# A nanobody against a viral tail assembly chaperone

The target is a tail assembly chaperone from Jesfedecavirus, and the sequence used here may be only one domain of the protein.

Target sequence: MKLSDIALKTKEVEFSFPLFENFKVKLTYISKPEEAKLRQEAMVVKVDEKADLPYQEFDQDKFSELLASKVVTGWSGLTYEILSNLMVIDDSGIEDMSEEVPYSPENAVTLIKYSKHFDAWVGANLIKIGGFRTKREKSPVQES

The binding site combines helix and loop. One helical stretch of the target presents Lys116, His117, Ala120, Trp121 and Ala124, while a loop beside it runs through Phe17, Pro18, Leu19, Phe20 and Glu21. The binder is a nanobody of 112 residues, numbered sequentially along the chain rather than by an antibody scheme.

Starting binder: EVQLVESGGGLVQAGGSLRLSCVASGIDLEDNMLAWYRQPPGNERDWVATILNDVTGYADSVKGRFTVSRDNAKNTLYLQMNSLEPEDTATYYCWDVLYNIWGQGTLVTVSS

Computed backbone of the complex, before any changes:
């Protein structure tokens, strides 16, 4: 059997955010080859002032945004109340803090950029391959 | 060197209480998201409690029995565990989420 035939390029798993029991986040494991595609996409062309020649430079901010949108792939139960504990917000236009913030790739990028705690939590879970394994049924811890 | 060191574990009878401590060195715990996890023998590590500023959260299995708190002057995270049950038997770990640093764990054994 070739390992390349069974290696997953990506896998999505739902995690509970530990501070807020109803806040569920879908995180997507991305294989090293898939991550490398994002790193290549984050290369930008610049011009060497002295040599007047083009060269490529890695854009860390662009890579971080690409990665955030690919690894945070869904959520539910994120209220404005929860959001106010994860990042500084202007809530003057929000009448009901119990309303949920919809998932979007743009909102995921924003949450990663403006919440150091959410960013750190995402990073910690993406490192752990065990969180993305297919669970095998174990006798007698069941159902239950 | 950055370290989290748990202490306060031990053997206790069901219905008893323990207070766990997690002392940080090399970093300040203030304003960090801090968590307690536990790993029962032969099982995966389970979330117990989290504190961020004045907001706390607890797993359903420990609500009303466990209290997480922090003393910034001592750079220490606490877990007060009351009404202990045999199912609470585990190694307890503290986690600084921001720096992704875990302690070594402290064993709690609750006998029936």
């Amino acid at each position: 059997m070739k390992l390349s035939d069974i290696a997953l390029k990506t896998k999505e798993v739902e995690f509970s955010f530990p501070l807020f029991e109803n806040f569920k986040v879908k995180l997507t494991y991305i294989s090293k080859p898939e991550e490398a595609k994002l790193r290549q996409e984050a290369m930008v062309v610049k011009v060497d002032e002295k040599a007047d020649l083009p060269y490529q430079e890695f854009d860390q901010d662009k890579f971080s945004e690409l990665l955030a949108s690919k690894v945070v792939t869904g959520w539910s139960g994120l209220t404005y109340e929860i959001l106010s504990n994860l990042m500084v917000i202007d809530d003057s236009g929000i009448e009901d803090m119990s309303e949920e913030v919809p998932y979007s790739p743009e909102n995921a990028v924003t949450l990663i950029k403006y919440s150091k705690h959410f960013d750190a939590w995402v990073g910690a879970n993406l490192i752990k391959i065990g969180g993305f394994r297919t669970k095998r049924e174990k006798s007698p811890v069941q159902e239950s | 060197e950055v370290q989290l060191v748990e202490s306060g574990g031990g053997l206790v009878q069901a219905g008893g209480s323990l207070r766990l401590s997690c002392v940080a060195s090399g970093i300040d715990l203030e304003d960090n998201m801090l968590a307690w996890y536990r790993q029962p023998p032969g099982n995966e590590r389970d979330w117990v409690a989290t504190i961020l500023n004045d907001v706390t959260g607890y797993a359903d299995s420990v609500k009303g029995r466990f209290t997480v708190s922090r003393d910034n002057a001592k750079n220490t995270l606490y877990l007060q565990m009351n009404s202990l049950e045999p199912e609470d038997t585990a190694t307890y770990y503290c986690w600084d989420v921001l720096y992704n640093i875990w302690g070594q764990g402290t064993l709690v054994t609750v006998s029936s």

In the starting model, the binder's CDR1 and CDR3 meet the helix, and CDR2 and the framework residue Trp47 cover the loop. None of these nanobodies has been made or assayed, so every structure and outcome is a prediction. Each variant is built from the running best and compared with it, and all swaps are in the binder.

## 1. D31E

Asp31, in CDR1, makes a backbone hydrogen bond with the target's His117. Replacing it with glutamate keeps the charge and lengthens the side chain by one carbon.

The variant ranks better and becomes the running best. Glu31 retains the backbone bond, and the binder's Thr50 gains a hydrogen bond to the backbone of the target's Pro18. The benefit may come from a small shift in how the nanobody sits, since the longer side chain finds no new partner.

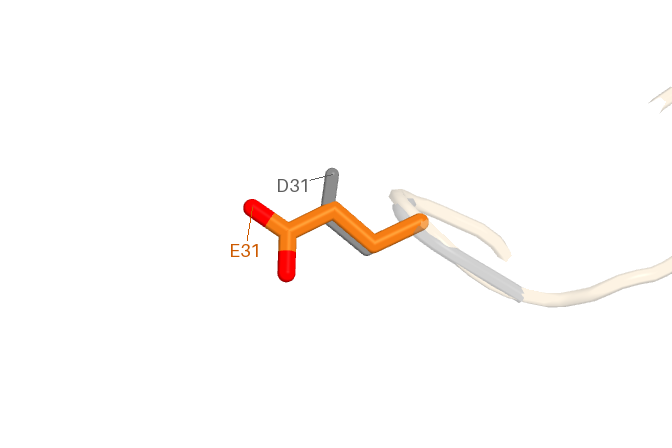
D31E, with the old side chain in gray and the new one in orange; target residues are blue in these close-ups, though none is near enough to appear here. These views use one predicted model apiece and draw its polar contacts as dashes; some don't hold up in repeat predictions, and the text doesn't count them.

## 2. L98G

Leu98, in CDR3, rests against the target's Lys116. Glycine removes the side chain altogether.

The predicted effect is strongly negative, and the swap is dropped. The model can no longer place the nanobody with confidence. Lysine has a long hydrocarbon stem that suits a leucine neighbor, so glycine probably gives up a useful nonpolar contact and may also loosen CDR3.

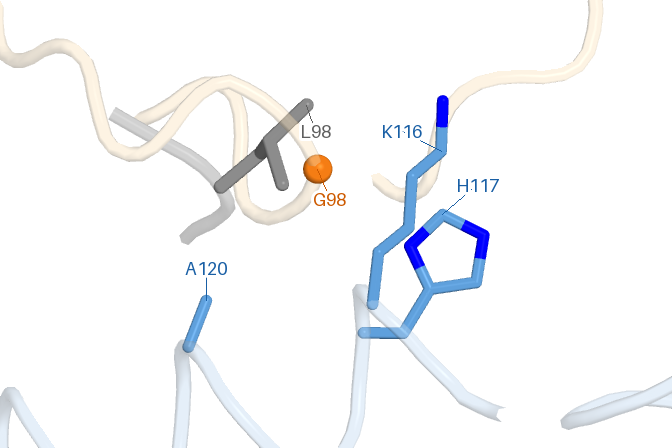
L98G beside the target's Lys116, His117 and Ala120.

## 3. M33Y + L98W

Met33, in CDR1, lies between the target's loop and helix, touching Phe17, Pro18 and His117. It becomes tyrosine, while Leu98, the partner of the target's Lys116, becomes tryptophan.

This pair comes out far behind in the prediction and is discarded. No reliable binding pose emerges. Rigid rings may not fit where the slimmer methionine and leucine do, but either swap could be responsible.

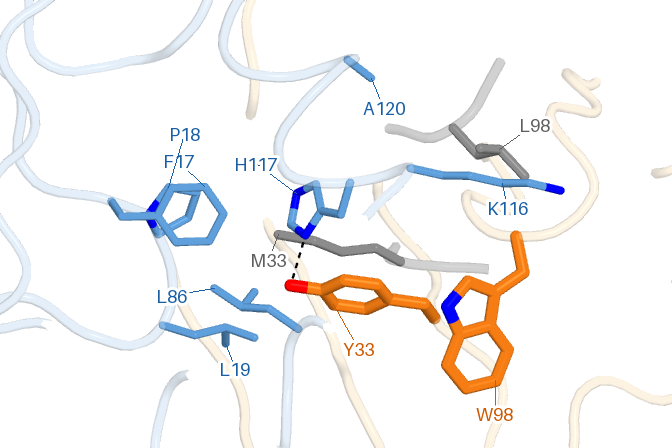
M33Y + L98W among target residues including Phe17, Pro18, Lys116 and His117.

## 4. T56V

Thr56, in CDR2, only grazes the target's Leu19. Valine has nearly the same shape, with a methyl group in place of the hydroxyl.

The variant ranks far worse, so threonine stays. The complex has no dependable predicted arrangement. Such a marginal contact does not explain so large an effect.

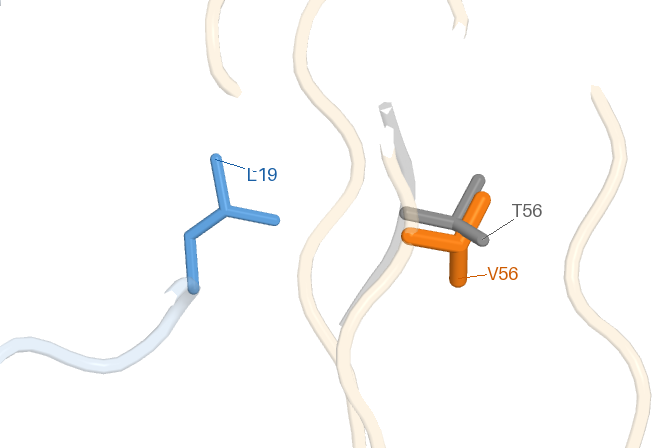
T56V near the target's Leu19.

## 5. N100D

Asn100, in CDR3, sits against the target's Ala124. Aspartate is similar in size but carries a negative charge.

The swap is predicted to destabilize the complex and is not kept. Asp100 still touches Ala124 and even forms a salt bridge with the target's Lys128. One possible reason is that holding a charge beside a nonpolar surface costs more in lost hydration than the salt bridge returns.

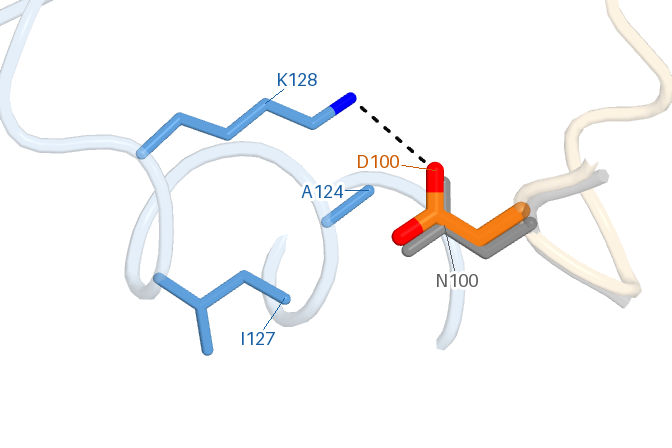
N100D with the target's Ala124, Ile127 and Lys128.

## 6. V97I

Val97, in CDR3, leans on the target's Trp121. Isoleucine extends this branched side chain by one carbon.

The variant ranks about level with the running best, which keeps its valine. Ile97 meets the same tryptophan, suggesting that there is room for the extra carbon but little for it to gain.

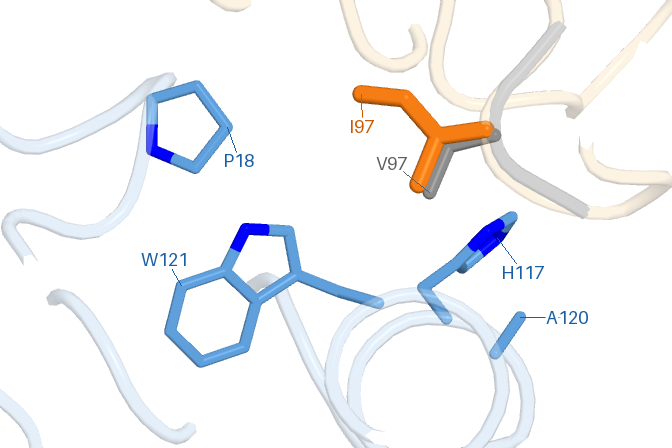
V97I with the target's Pro18, His117, Ala120 and Trp121.

## 7. N32D

Asn32, in CDR1, makes only glancing contact with the target's His117. The swap turns its amide into a carboxylate.

The predicted effect is positive, and N32D joins D31E in the running best. Asp32 touches His117 just as lightly, so the contacts offer no clear explanation. An acid could be favorable near the target's Lys116 and His117, although no salt bridge appears.

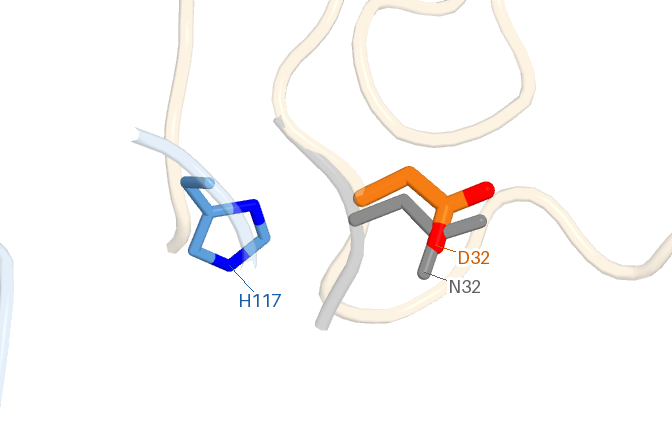
N32D near the target's His117.

## 8. L52F

Leu52, in CDR2, spans the two parts of the site by touching the target's Leu19 and His117. Phenylalanine is also hydrophobic, but larger and flatter.

This variant comes out behind in the prediction, and leucine remains. Phe52 keeps both partners. Elsewhere in the binder, Met33 gains a backbone hydrogen bond with His117, while Thr50 loses its close packing with the target's Pro18. The ring may be nudging the nanobody away from its best fit on the loop.

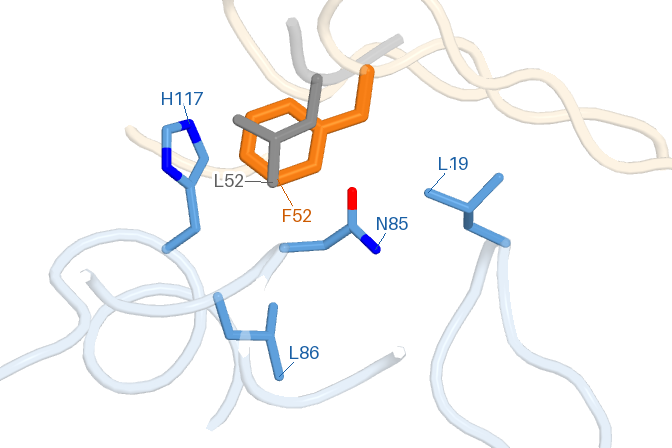
L52F with the target's Leu19, Asn85, Leu86 and His117.

## 9. M33F + W95L

Met33, which touches the target's Phe17, Pro18 and His117, becomes phenylalanine. In CDR3, Trp95, which covers the target's Trp121 and Ala124, shrinks to leucine.

The combination is predicted to be severely damaging and is set aside. The nanobody's position on the target becomes uncertain. Leucine offers much less surface than tryptophan, and a ring at 33 may crowd the interface. Both variants with an aromatic residue at 33 fare badly, but each carries a second swap, so neither isolates the cause.

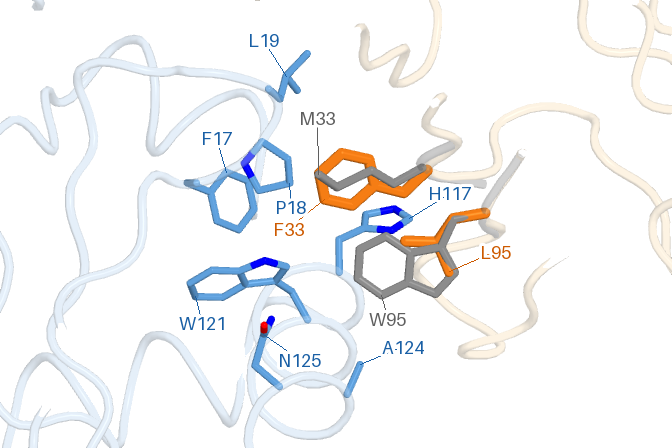
M33F + W95L laid onto the earlier design's pose, with target residues including Phe17, Pro18, His117, Trp121 and Ala124.

## 10. T56Y

Thr56, at the fringe of the target's Leu19, is now replaced by a much larger tyrosine.

The swap is predicted to be tolerated, with no real gain, and is not adopted. Tyr56 also merely brushes Leu19. The position probably lies at the rim of the interface, where extra bulk can point into solvent.

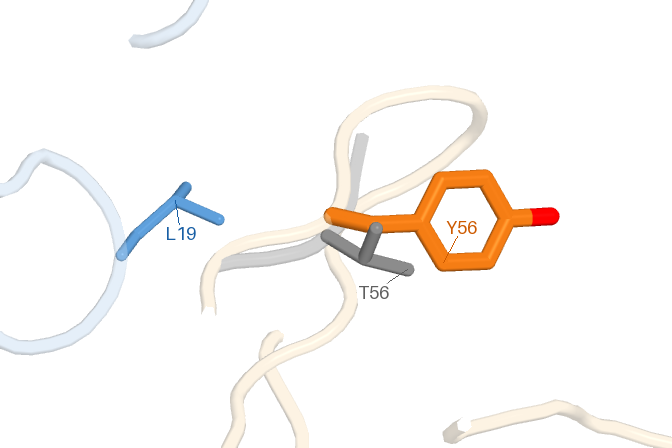
T56Y near the target's Leu19.

## 11. T50S + Y58R

Both swaps are in CDR2. Thr50 hydrogen bonds to the backbone of the target's Pro18 and nestles against Pro18 and Leu19, whereas Tyr58 just reaches the target's Glu21.

The pair is predicted to be advantageous, and both swaps enter the running best. Ser50 keeps the hydrogen bond and the Leu19 contact but no longer packs against Pro18, and the binder's Trp47 now reaches Leu19. Arg58 remains only lightly in touch with Glu21. Losing a methyl group may let the loop settle closer, or arginine may attract the glutamate from a distance; the credit cannot be assigned to either alone.

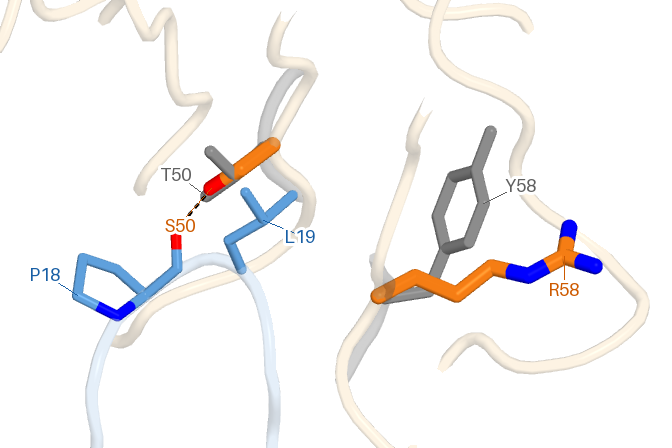
T50S + Y58R with the target's Pro18 and Leu19.

## 12. L98P

Leu98, still lying against the target's Lys116, is changed to proline, whose side chain loops back onto the backbone.

The prediction puts this variant far behind, and it is dropped. No convincing pose is found. Proline is nonpolar, but it lacks leucine's reach and may distort CDR3. Together with the glycine result, this suggests that the position needs both a projecting side chain and a suitable backbone shape.

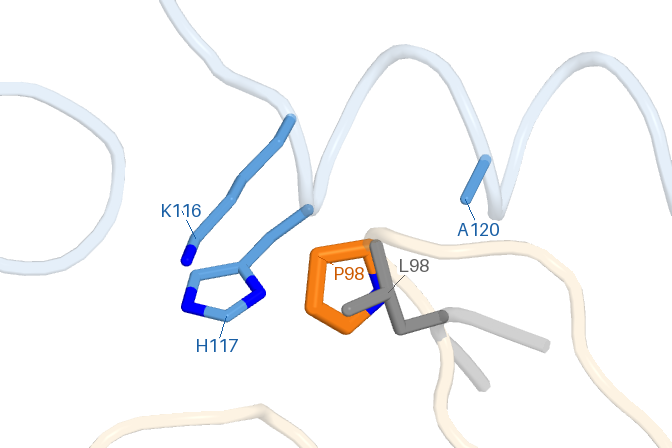
L98P beside the target's Lys116, His117 and Ala120.

## 13. S50N

Ser50 hydrogen bonds to the backbone of the target's Pro18 and touches Leu19. Asparagine offers a larger polar group.

The variant ranks far worse, so serine is retained. The model fails to settle on a trustworthy complex. Serine and threonine both hold a hydroxyl close to the main chain, and the longer amide probably cannot make the same bond in the space available.

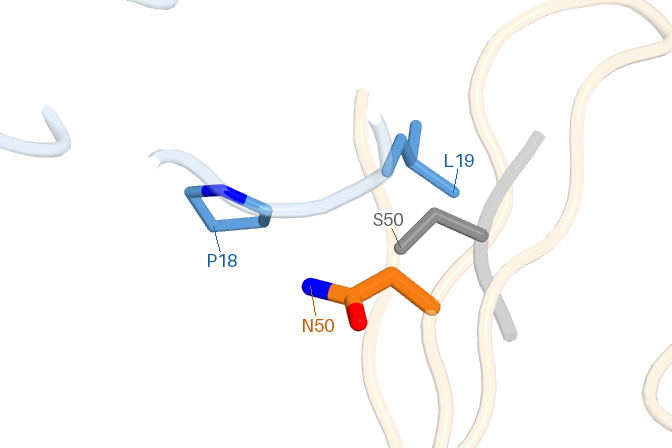
S50N with the target's Pro18 and Leu19.

## 14. D54S + Y99S

Neither Asp54 in CDR2 nor Tyr99 in CDR3 has a lasting contact with the target. Both become serine.

The predicted effect is about neutral, and the running best is unchanged. The serines also stay clear of the target, although the binder's Val97 now touches the target's Ala120 and Leu98 touches His117. These added contacts bring no evident net benefit.

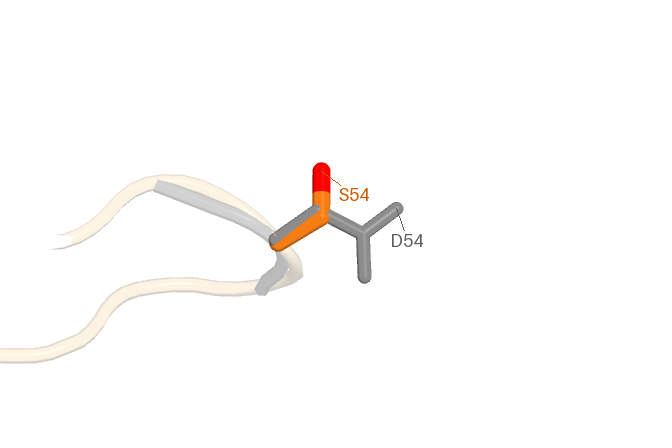
D54S, with no target residue close enough to be drawn.

## 15. D28T + T56V

Asp28, in CDR1, has no consistent partner on the target and becomes threonine. Thr56, which skims the target's Leu19, again becomes valine.

The variant comes out roughly even in the prediction and is not carried forward. Thr28 remains out of contact, Val56 skims Leu19, and the binder's Val55 picks up the target's Asn85. T56V is far more damaging in variant 4, so valine is not inherently unsuitable here. The difference could reflect D28T, the swaps adopted in between, or variability in the prediction.

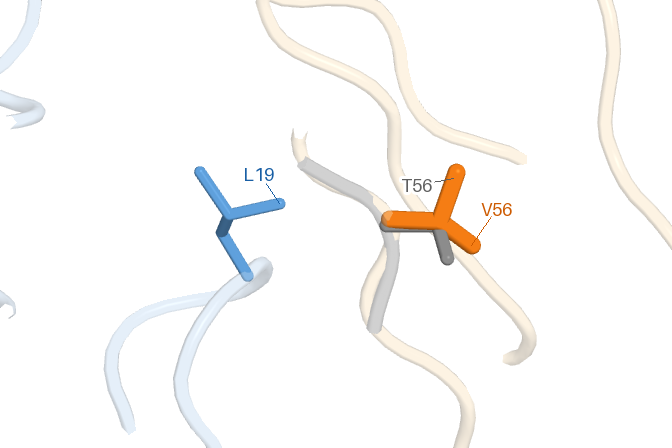
T56V near the target's Leu19.

## What the target wants from a binder

The best design overall is variant 11, which carries D31E + N32D + T50S + Y58R. It ranks far better than the starting nanobody, and its predicted interface is moderately confident.

Final binder: EVQLVESGGGLVQAGGSLRLSCVASGIDLEEDMLAWYRQPPGNERDWVASILNDVTGRADSVKGRFTVSRDNAKNTLYLQMNSLEPEDTATYYCWDVLYNIWGQGTLVTVSS

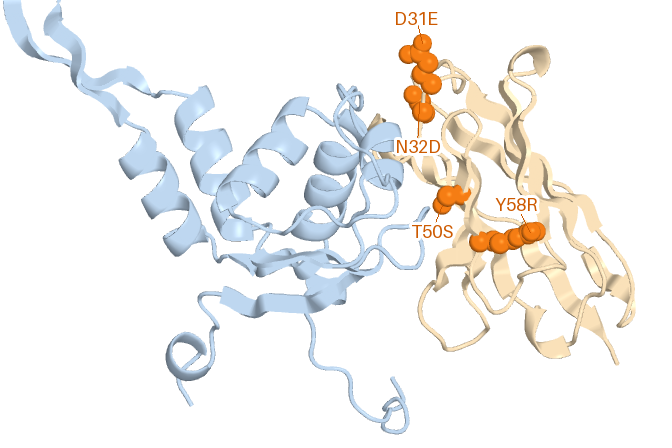
The whole final complex, with the target in pale blue, the binder in pale orange and the side chains that differ from the start as orange spheres.

The predictions favor a mostly hydrophobic face that joins the target's loop to its helix. The binder's Met33 and Leu52 each touch both Leu19 and His117, and leucine is preferred to phenylalanine at 52. Trp47 and Val55 cover more of the loop, while position 50 calls for a small hydroxyl side chain that can bond to the backbone of Pro18.

Along the helix, the modelled interface uses the binder's Trp95 against Trp121 and Ala124, valine or isoleucine at 97 against Trp121, Leu98 against Lys116, and a neutral Asn100 against Ala124. Around this core, the predictions favor glutamate at 31 and aspartate at 32, with Arg58 supported only alongside Ser50. The framework's Glu44, never varied, pairs with the target's Lys135.

The changes to avoid, as far as the predictions go, are glycine or proline at 98, asparagine at 50, phenylalanine at 52 and aspartate at 100. Aromatic residues at 33, leucine at 95 and tryptophan at 98 are suspect, though seen only in pairs. Positions 28, 54, 56 and 99 show no predicted gain from the swaps tried, and valine at 56 is inconsistent.